# Antibody recognition of a dihydroorotate dehydrogenase B domain

The target is the FAD-binding FR-type domain of the electron transfer subunit of *Shouchella clausii* dihydroorotate dehydrogenase B (NAD(+)).

Target sequence: KKQGRLTIVKQTEVARDSYELVLEGELVKHMSQPGQFLHVRVDESEDLLLRRPISIANIDPEKEQVTMIYRAGGAGTKRLAAQRVGTEVDVLGPLGQGFPL

Starting antibody Fv, numbered sequentially along each chain: VH: DVQLQESGPSLVKPSQTLSLTCSVTGDSISNYRSSWIRKFPGNRLEYMGYVNSAGVTYYNPSLKSRISITRDTSKNQYYLDLNSVTTEDTATYYCANKGLAYWGQGTLVTVSA VL: DIVLTQSPATLSVTPGNSVSLSCRASQSIEKFLHWYQQKSHESPRLLIKFANQLMSGIPSRFSGSGSGTDFTLSINSVETEDFGMYFCQQYESRLRTFGGGTKLEIK

Folding the sequences together gives this model.
Amino acid sequence: KKQGRLTIVKQTEVARDSYELVLEGELVKHMSQPGQFLHVRVDESEDLLLRRPISIANIDPEKEQVTMIYRAGGAGTKRLAAQRVGTEVDVLGPLGQGFPL
Amino acid sequence: DVQLQESGPSLVKPSQTLSLTCSVTGDSISNYRSSWIRKFPGNRLEYMGYVNSAGVTYYNPSLKSRISITRDTSKNQYYLDLNSVTTEDTATYYCANKGLAYWGQGTLVTVSA
Amino acid sequence: DIVLTQSPATLSVTPGNSVSLSCRASQSIEKFLHWYQQKSHESPRLLIKFANQLMSGIPSRFSGSGSGTDFTLSINSVETEDFGMYFCQQYESRLRTFGGGTKLEIK
């Protein structure tokens, strides 16, 4: 339940309309498990968060990086997929349930 | 294993720009945040700033008007430029990465007329 | 800036005895604290990350504890190779800061 800005350090189409997104920044140190979710907002001129949170696929604490895999099926995610490496995105998270912790 | 090594002049005159190179082997600088730290006489350590894996920088506010950190991914090197130095910038300068787990050997830079 | 205060400034110890080094933060840093050793003419060596996680290759006589504002590095049965400077470093904030160090010297 934290908010922060993360930098896109990699974004690769891994299948039709499916993207691997790697974000880097201070917020990552608060993320603990894959399966948690992040709400990602592409830029500050858009006041809306993405409609669907995107699940965390992997966390690398040493790199301060989080990896997410998502489908660019809606307007928000298509806009996210168009962003270049170096773009900062506003992120709310981590969110979501784990199994019994 | 990742290794880092600082290089550059050991003596810089006041008002000049201090320029250092960090050469990295064993992994790409595009994979990690790349930092500069300095240690003053008397053992005080100061974090100076970083360039992240996408080339975005962060600088210690106390240095923000004078510092620039850049990189050349094709040479696997990153750089420190510190402008308008004074004798108070005399220190051992270190490069470091992977959450400051790996450090270079350090290079002493003396600022003196 | 988050200030880290290390005490004592100098600690003299006979090999075989155990010691504890203190690092106190000016505000809570949770467990975002590293401990480093720096011997003469060497670069800092990361001993402990995240307050209490011993780095690979570091002898088990080293341990860390604490959270929030008060942190301790403990060395059980100090060996002659252990003397040198010890620094704590916080990474709760983007601006990393370091403690002033504790000099561990053999007596």

All structures and binding effects here are computed estimates that await experimental confirmation.

## Heavy CDR1 and CDR2

The first candidate changes heavy arginine 33 to tyrosine and heavy asparagine 52 to aspartate. The arginine forms salt bridges with target Glu26 and Glu64, and the asparagine hydrogen-bonds to target Thr7. The predicted effect is strongly negative. No reliable pose emerges, plausibly because both changes make the binder more negative beside an acidic patch.

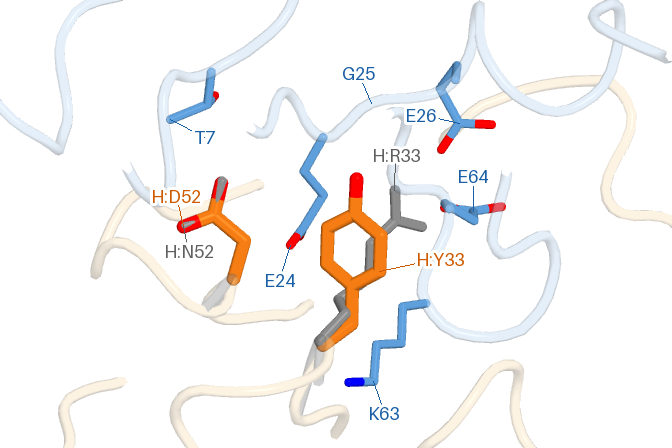
Heavy arginine 33 to tyrosine and asparagine 52 to aspartate are overlaid on the earlier pose, old side chains gray and new ones orange, with target Thr7, Glu26 and Glu64 in blue. These views use one predicted model apiece and draw its polar contacts as dashes; the text counts only contacts that most of the models share.

Heavy arginine 33 to tyrosine is next paired with heavy tyrosine 32 to glutamine, replacing a ring that rests against target Lys63. This is a much poorer predicted binder. Its placement is uncertain, and suspicion falls on the shared loss of arginine.

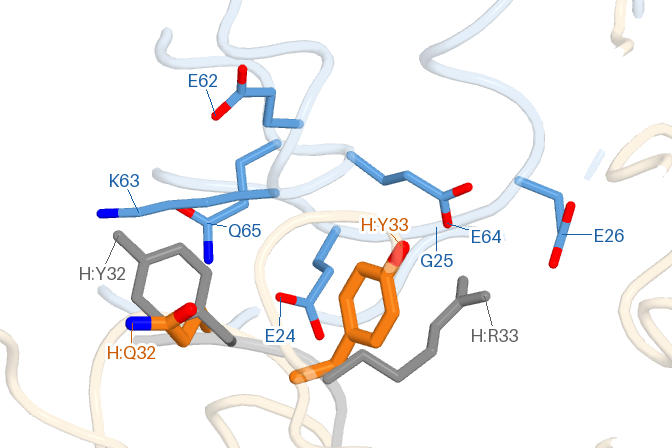
Heavy arginine 33 to tyrosine and tyrosine 32 to glutamine appear near target Glu26, Lys63 and Glu64.

## Light CDR3 and the heavy loops

Another candidate changes heavy serine 53 to lysine, heavy glycine 99 to aspartate, light glutamate 92 to glutamine and light arginine 96 to lysine. The serine hydrogen-bonds to target Glu24 and Gln65, and the glycine has no lasting contact. The glutamate's backbone bonds to target Lys29, while the arginine bridges target Glu26 and Glu64. By the model, binding is far less likely. Without a dependable pose, no individual change can be blamed.

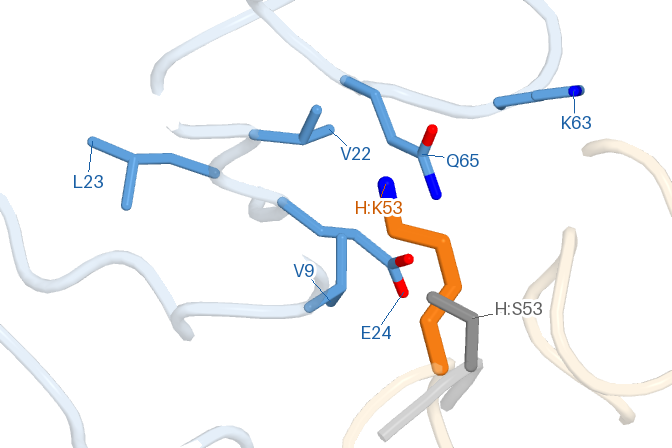
Heavy serine 53 to lysine is overlaid on the earlier pose near target Glu24 and Gln65.

Light glutamate 92 to glycine alone alters the residue whose backbone bonds to target Lys29. The predicted effect is negative. Glycine only grazes the lysine, perhaps because a more flexible loop holds the bond poorly.

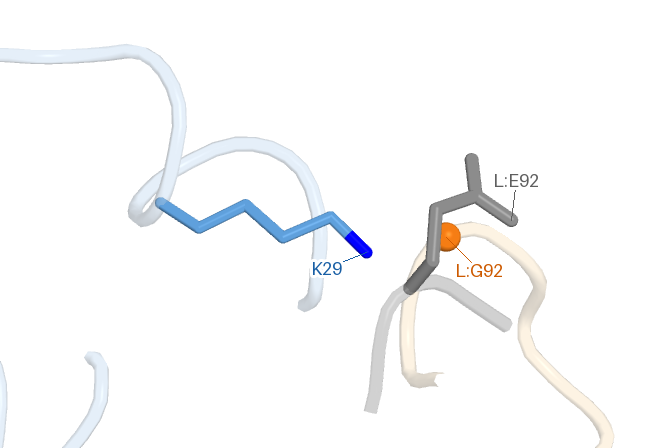
Light glutamate 92 to glycine appears beside target Lys29.

Heavy alanine 54 to glutamate replaces a residue that brushes target Thr7, Ile8, Val9, Val85 and Gly86. The result is a far poorer predicted binder. It finds no settled pose, suggesting that a long, charged side chain fits this largely nonpolar spot badly.

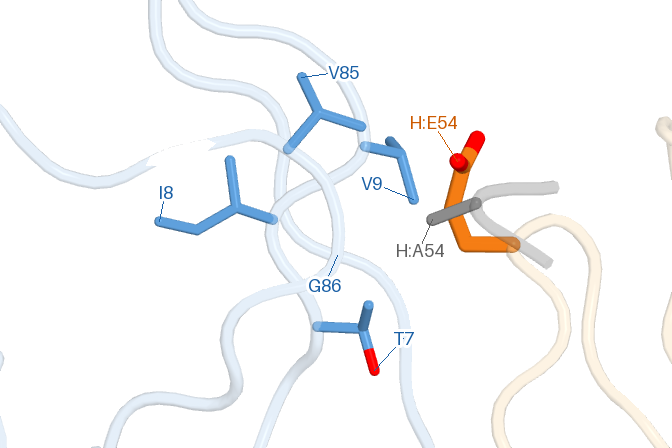
Heavy alanine 54 to glutamate appears near target Val9 and Val85.

The next candidate changes heavy asparagine 31 to glutamate and tyrosine 32 to histidine, both beside target Lys63. It also changes light lysine 49 to arginine, at a framework position without steady contact, and light arginine 96 to threonine, opposite target Glu26 and Glu64. It is less likely to bind, by the model. Heavy Glu31 and His32 engage target Lys63, and salt bridges arise elsewhere, but neither new light residue holds the target. Losing the light Arg96 bridges may outweigh the gains.

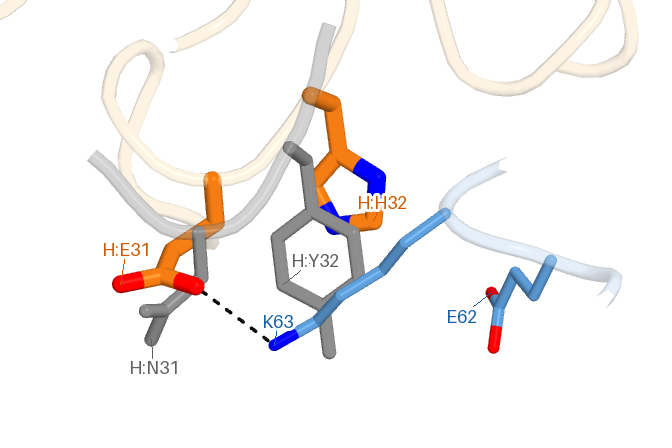
Heavy tyrosine 32 to histidine and asparagine 31 to glutamate appear near target Glu62 and Lys63.

Heavy arginine 33 to histidine and asparagine 52 to glutamine alter the partners of target Glu26, Glu64 and Thr7. With them come heavy valine 56 to proline, which skirts target Thr7, Gly86 and Glu88 as valine, and light serine 93 to proline, at a noncontacting position. The predicted effect is sharply negative. No trustworthy pose remains, possibly reflecting lost charge or distorted loops.

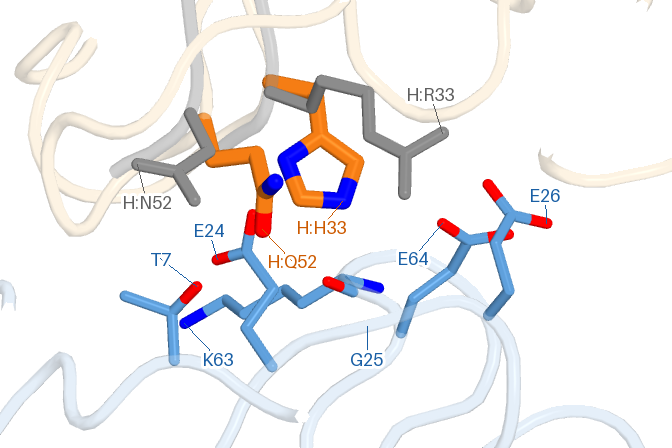
Heavy arginine 33 to histidine and asparagine 52 to glutamine are overlaid on the earlier pose near target Thr7, Glu26 and Glu64.

Heavy arginine 33 to histidine alone replaces a salt-bridge partner of target Glu26 and Glu64. This is a much poorer predicted binder, with no clear pose. Histidine, like tyrosine, is mostly uncharged, so this site probably needs positive charge.

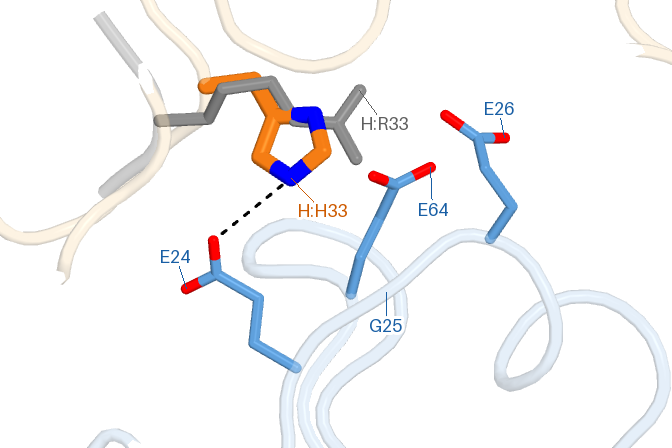
Heavy arginine 33 to histidine appears near target Glu24, Glu26 and Glu64.

## The target's strands and short helices

Heavy serine 53 to alanine removes the hydroxyl bonded to target Glu24 and Gln65, while heavy alanine 54 to glycine removes a methyl near target Val9 and Val85. The predicted effect is positive, and both changes are carried forward. Heavy Ala53 nestles against target Val9 and bonds to Glu24 through its backbone. Heavy Arg33 also gains a bridge to target Glu24, although light Glu92 loses its backbone bond. The slimmer loop may seat more closely.

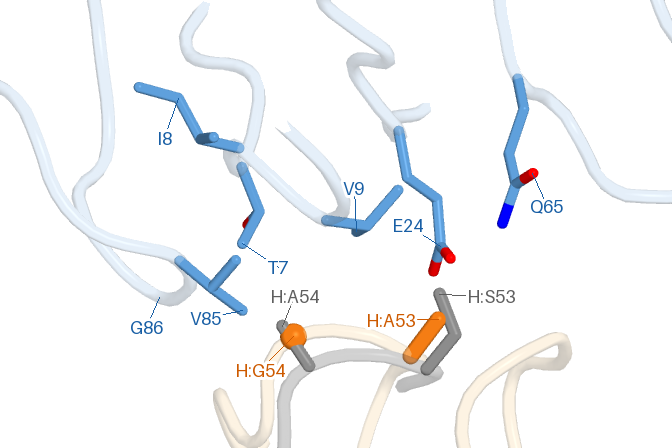
Heavy serine 53 to alanine and alanine 54 to glycine appear near target Val9, Glu24 and Gln65.

Heavy tyrosine 32 to asparagine, at target Lys63, accompanies light phenylalanine 32 to tyrosine, at target Lys29 and His30. Against the best design so far, the predicted effect is neutral, and neither is kept. Light Tyr32 bonds to the target Lys29 backbone, while heavy Asn32 scarcely reaches target Lys63, so gains and losses may cancel.

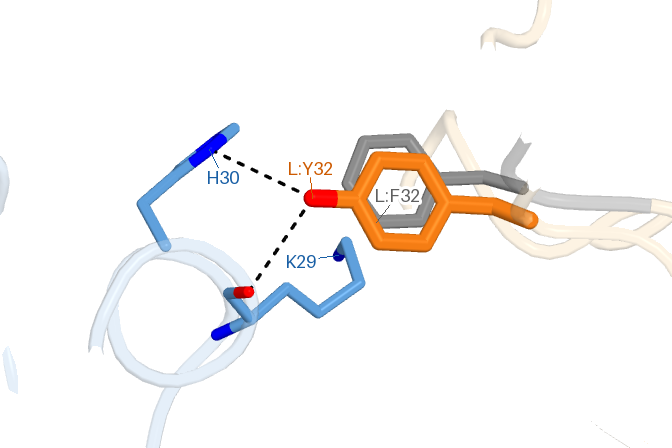
Light phenylalanine 32 to tyrosine appears beside target Lys29 and His30.

Another candidate changes heavy asparagine 31 to aspartate, asparagine 52 to phenylalanine and glycine 99 to serine, plus light arginine 94 to glycine. The old residues respectively bond to target Gln65, bond to Thr7, graze Glu62 and lean on Glu26. Binding is much less likely, by the model. The pose is unresolved, and either added bulk or a more negative charge could be responsible.

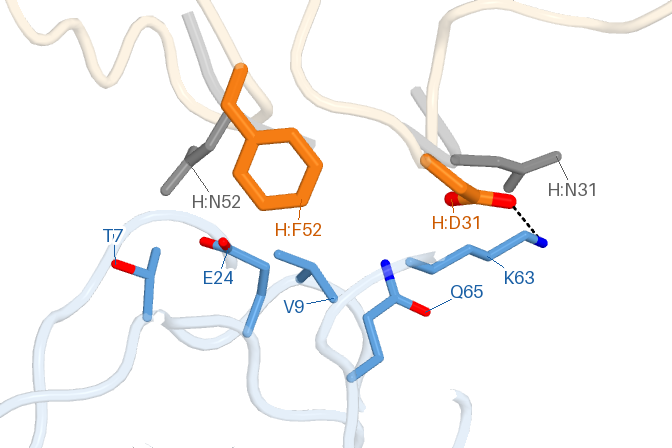
Heavy asparagine 52 to phenylalanine and asparagine 31 to aspartate appear near target Thr7, Glu24 and Gln65.

Heavy tyrosine 32 to leucine replaces the ring lying against target Lys63. This gives a better predicted binder and is retained. Leucine keeps that packing, heavy Asp27 gains a salt bridge to the same lysine, and heavy Gly99 bonds backbone to backbone with target Glu62. A smaller hydrophobic side chain may let its neighbours approach.

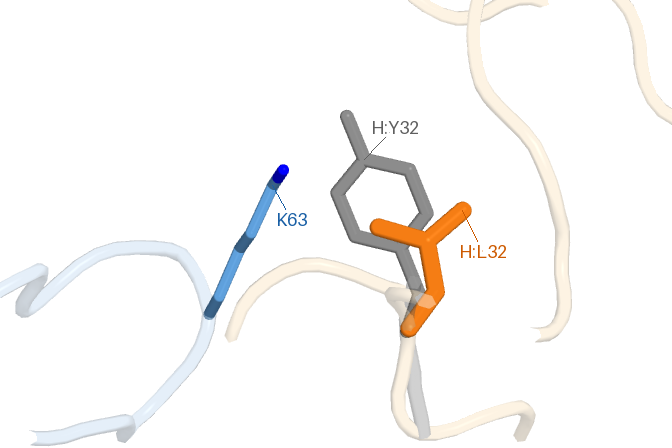
Heavy tyrosine 32 to leucine appears beside target Lys63.

Heavy asparagine 52 to histidine and valine 56 to lysine alter residues near target Thr7. They come with light phenylalanine 32 to glutamate, at target Lys29 and His30, and light arginine 94 to asparagine, at target Glu26. The predicted effect is strongly negative. No reliable pose is available to explain it.

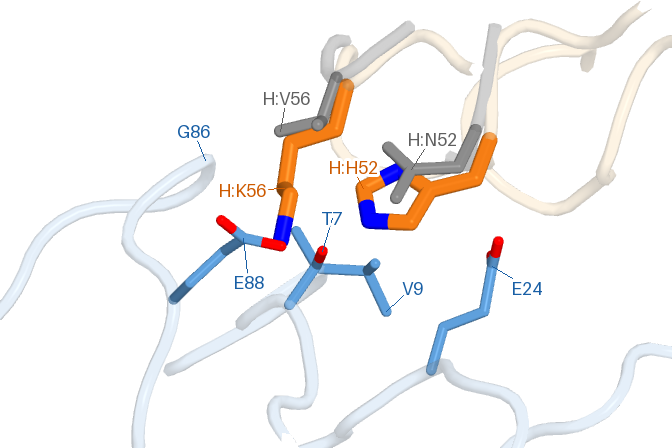
Heavy asparagine 52 to histidine and valine 56 to lysine are overlaid on the earlier pose near target Thr7, Glu24 and Glu88.

## The acidic patch and its margins

The next candidate changes heavy valine 56 to leucine, near target Thr7 and Glu88, and heavy glycine 99 to leucine, at the backbone bond to target Glu62. It adds light phenylalanine 50 to tryptophan, at a noncontacting position, and light tyrosine 91 to arginine, at target Lys29. By the model it is more likely to bind, becoming the best design so far. Heavy Leu56 lies against target Thr7 and Glu88, and heavy Leu99 against target Glu62 and Glu64. Light Arg91 bridges target Glu64 and keeps the backbone bond to Lys29, which light Trp50 merely brushes. Fuller packing and complementary charge may both contribute.

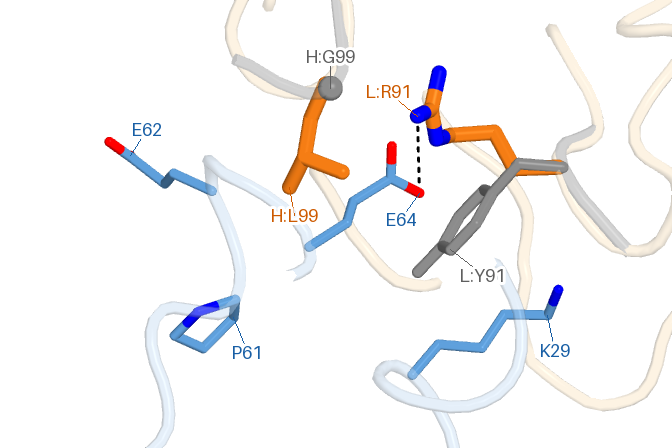
Light tyrosine 91 to arginine and heavy glycine 99 to leucine appear near target Lys29, Glu62 and Glu64.

Heavy arginine 33 to lysine alters the residue now bridging target Glu24, Glu26 and Glu64. Predicted binding is about unchanged, so arginine stays. Lysine still bridges target Glu26 and Glu64, supporting the inference that charge matters most here.

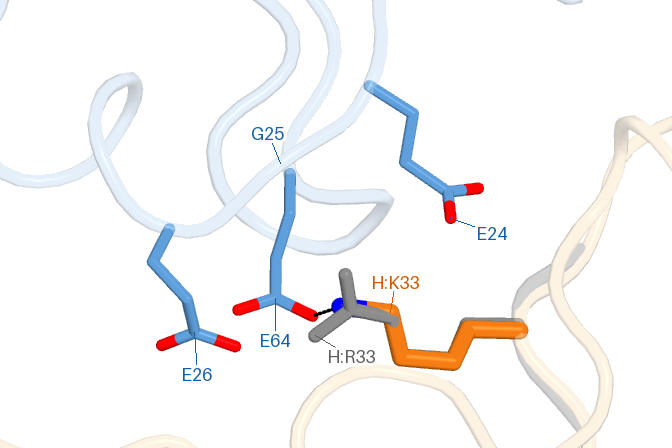
Heavy arginine 33 to lysine appears near target Glu24, Glu26 and Glu64.

Heavy asparagine 52 to histidine alone replaces an amide hydrogen-bonded to target Thr7 and Glu24. A far poorer predicted binder results. Histidine retains the Thr7 bond but not the Glu24 bond, and heavy Leu56 slips off target Thr7. The ring probably fits less well than the compact amide.

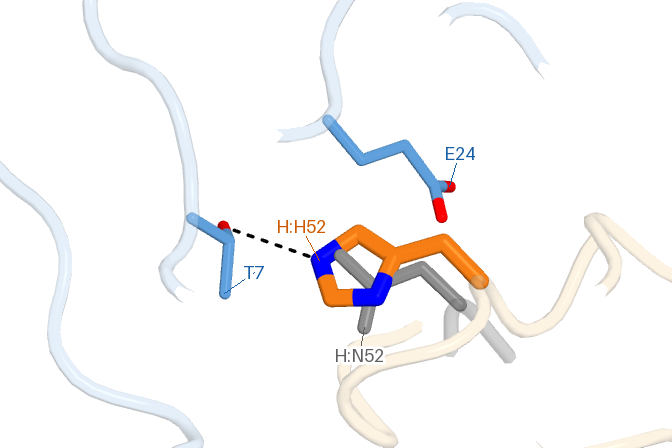
Heavy asparagine 52 to histidine appears beside target Thr7 and Glu24.

Heavy glycine 54 to leucine, where glycine skims target Val9 and Val85, accompanies light serine 93 to tyrosine, where serine grazes target Glu26. The predicted effect is sharply negative. Leucine packs against both valines, tyrosine makes no lasting contact, and heavy Asn31 and Asn52 lose their bonds to target Gln65 and Thr7. Bulk at either site may displace the loops.

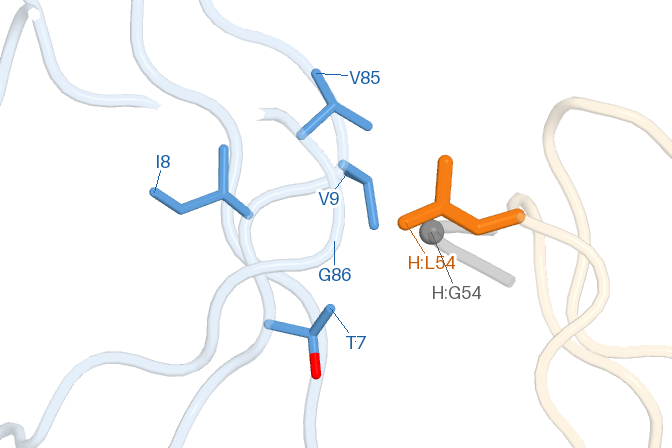
Heavy glycine 54 to leucine appears near target Thr7, Val9 and Val85.

At the same lightly contacting positions, a candidate changes heavy glycine 54 to alanine and light serine 93 to threonine. It is about equally likely to bind, by the model, and is not kept. Alanine meets target Val9, perhaps offsetting the target Thr7 contacts lost by heavy Asn52 and Leu56, while threonine stays peripheral.

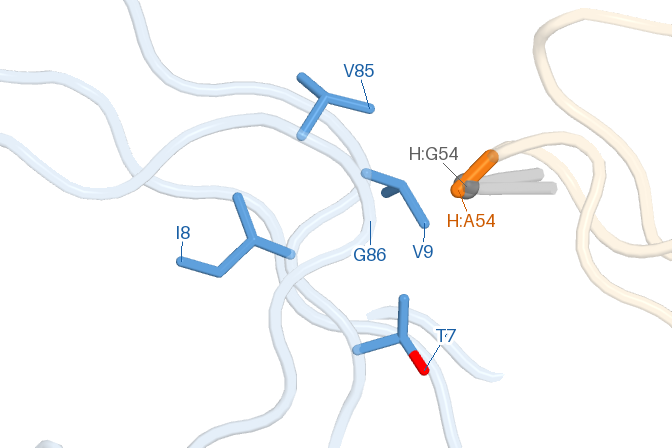
Heavy glycine 54 to alanine appears near target Thr7, Val9 and Gly86.

## The complete interface

The best design overall carries heavy Leu32, Ala53, Gly54, Leu56 and Leu99, with light Trp50 and Arg91. It is a far better predicted binder than the start, with a confidently modelled interface.

Final sequence: VH: DVQLQESGPSLVKPSQTLSLTCSVTGDSISNLRSSWIRKFPGNRLEYMGYVNAGGLTYYNPSLKSRISITRDTSKNQYYLDLNSVTTEDTATYYCANKLLAYWGQGTLVTVSA VL: DIVLTQSPATLSVTPGNSVSLSCRASQSIEKFLHWYQQKSHESPRLLIKWANQLMSGIPSRFSGSGSGTDFTLSINSVETEDFGMYFCQQRESRLRTFGGGTKLEIK

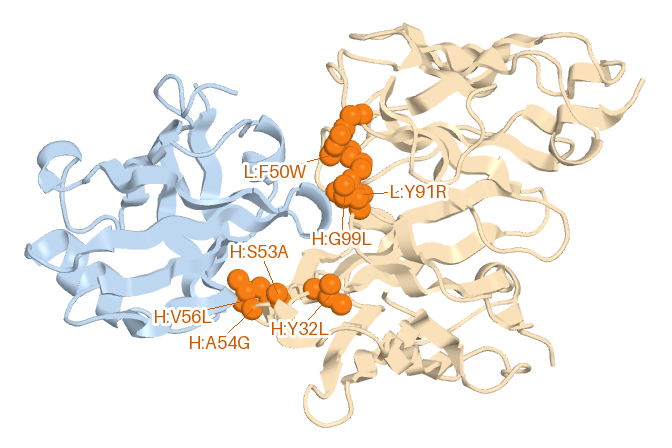
The final complex shows the target in pale blue and the binder in pale orange, with changed side chains as orange spheres.

The predictions favor positive charge facing target Glu24, Glu26 and Glu64: arginine or lysine at heavy 33, supported by light Arg91 and Arg96. Along the target strands, they favor heavy Asn52 for hydrogen bonding and small residues at heavy 53 and 54. Leucine suits heavy 32 against target Lys63 and appears to suit heavy 56 and 99, though those changes arrive in a group. Light Phe32 and the light CDR3 backbone hold target Lys29.

The predictions disfavor neutralizing heavy 33, placing a ring at heavy 52, or putting glutamate at heavy 54 or glycine at light 92. Less certainly, they also disfavor losing light Arg96 or adding bulk at heavy 54 and light 93.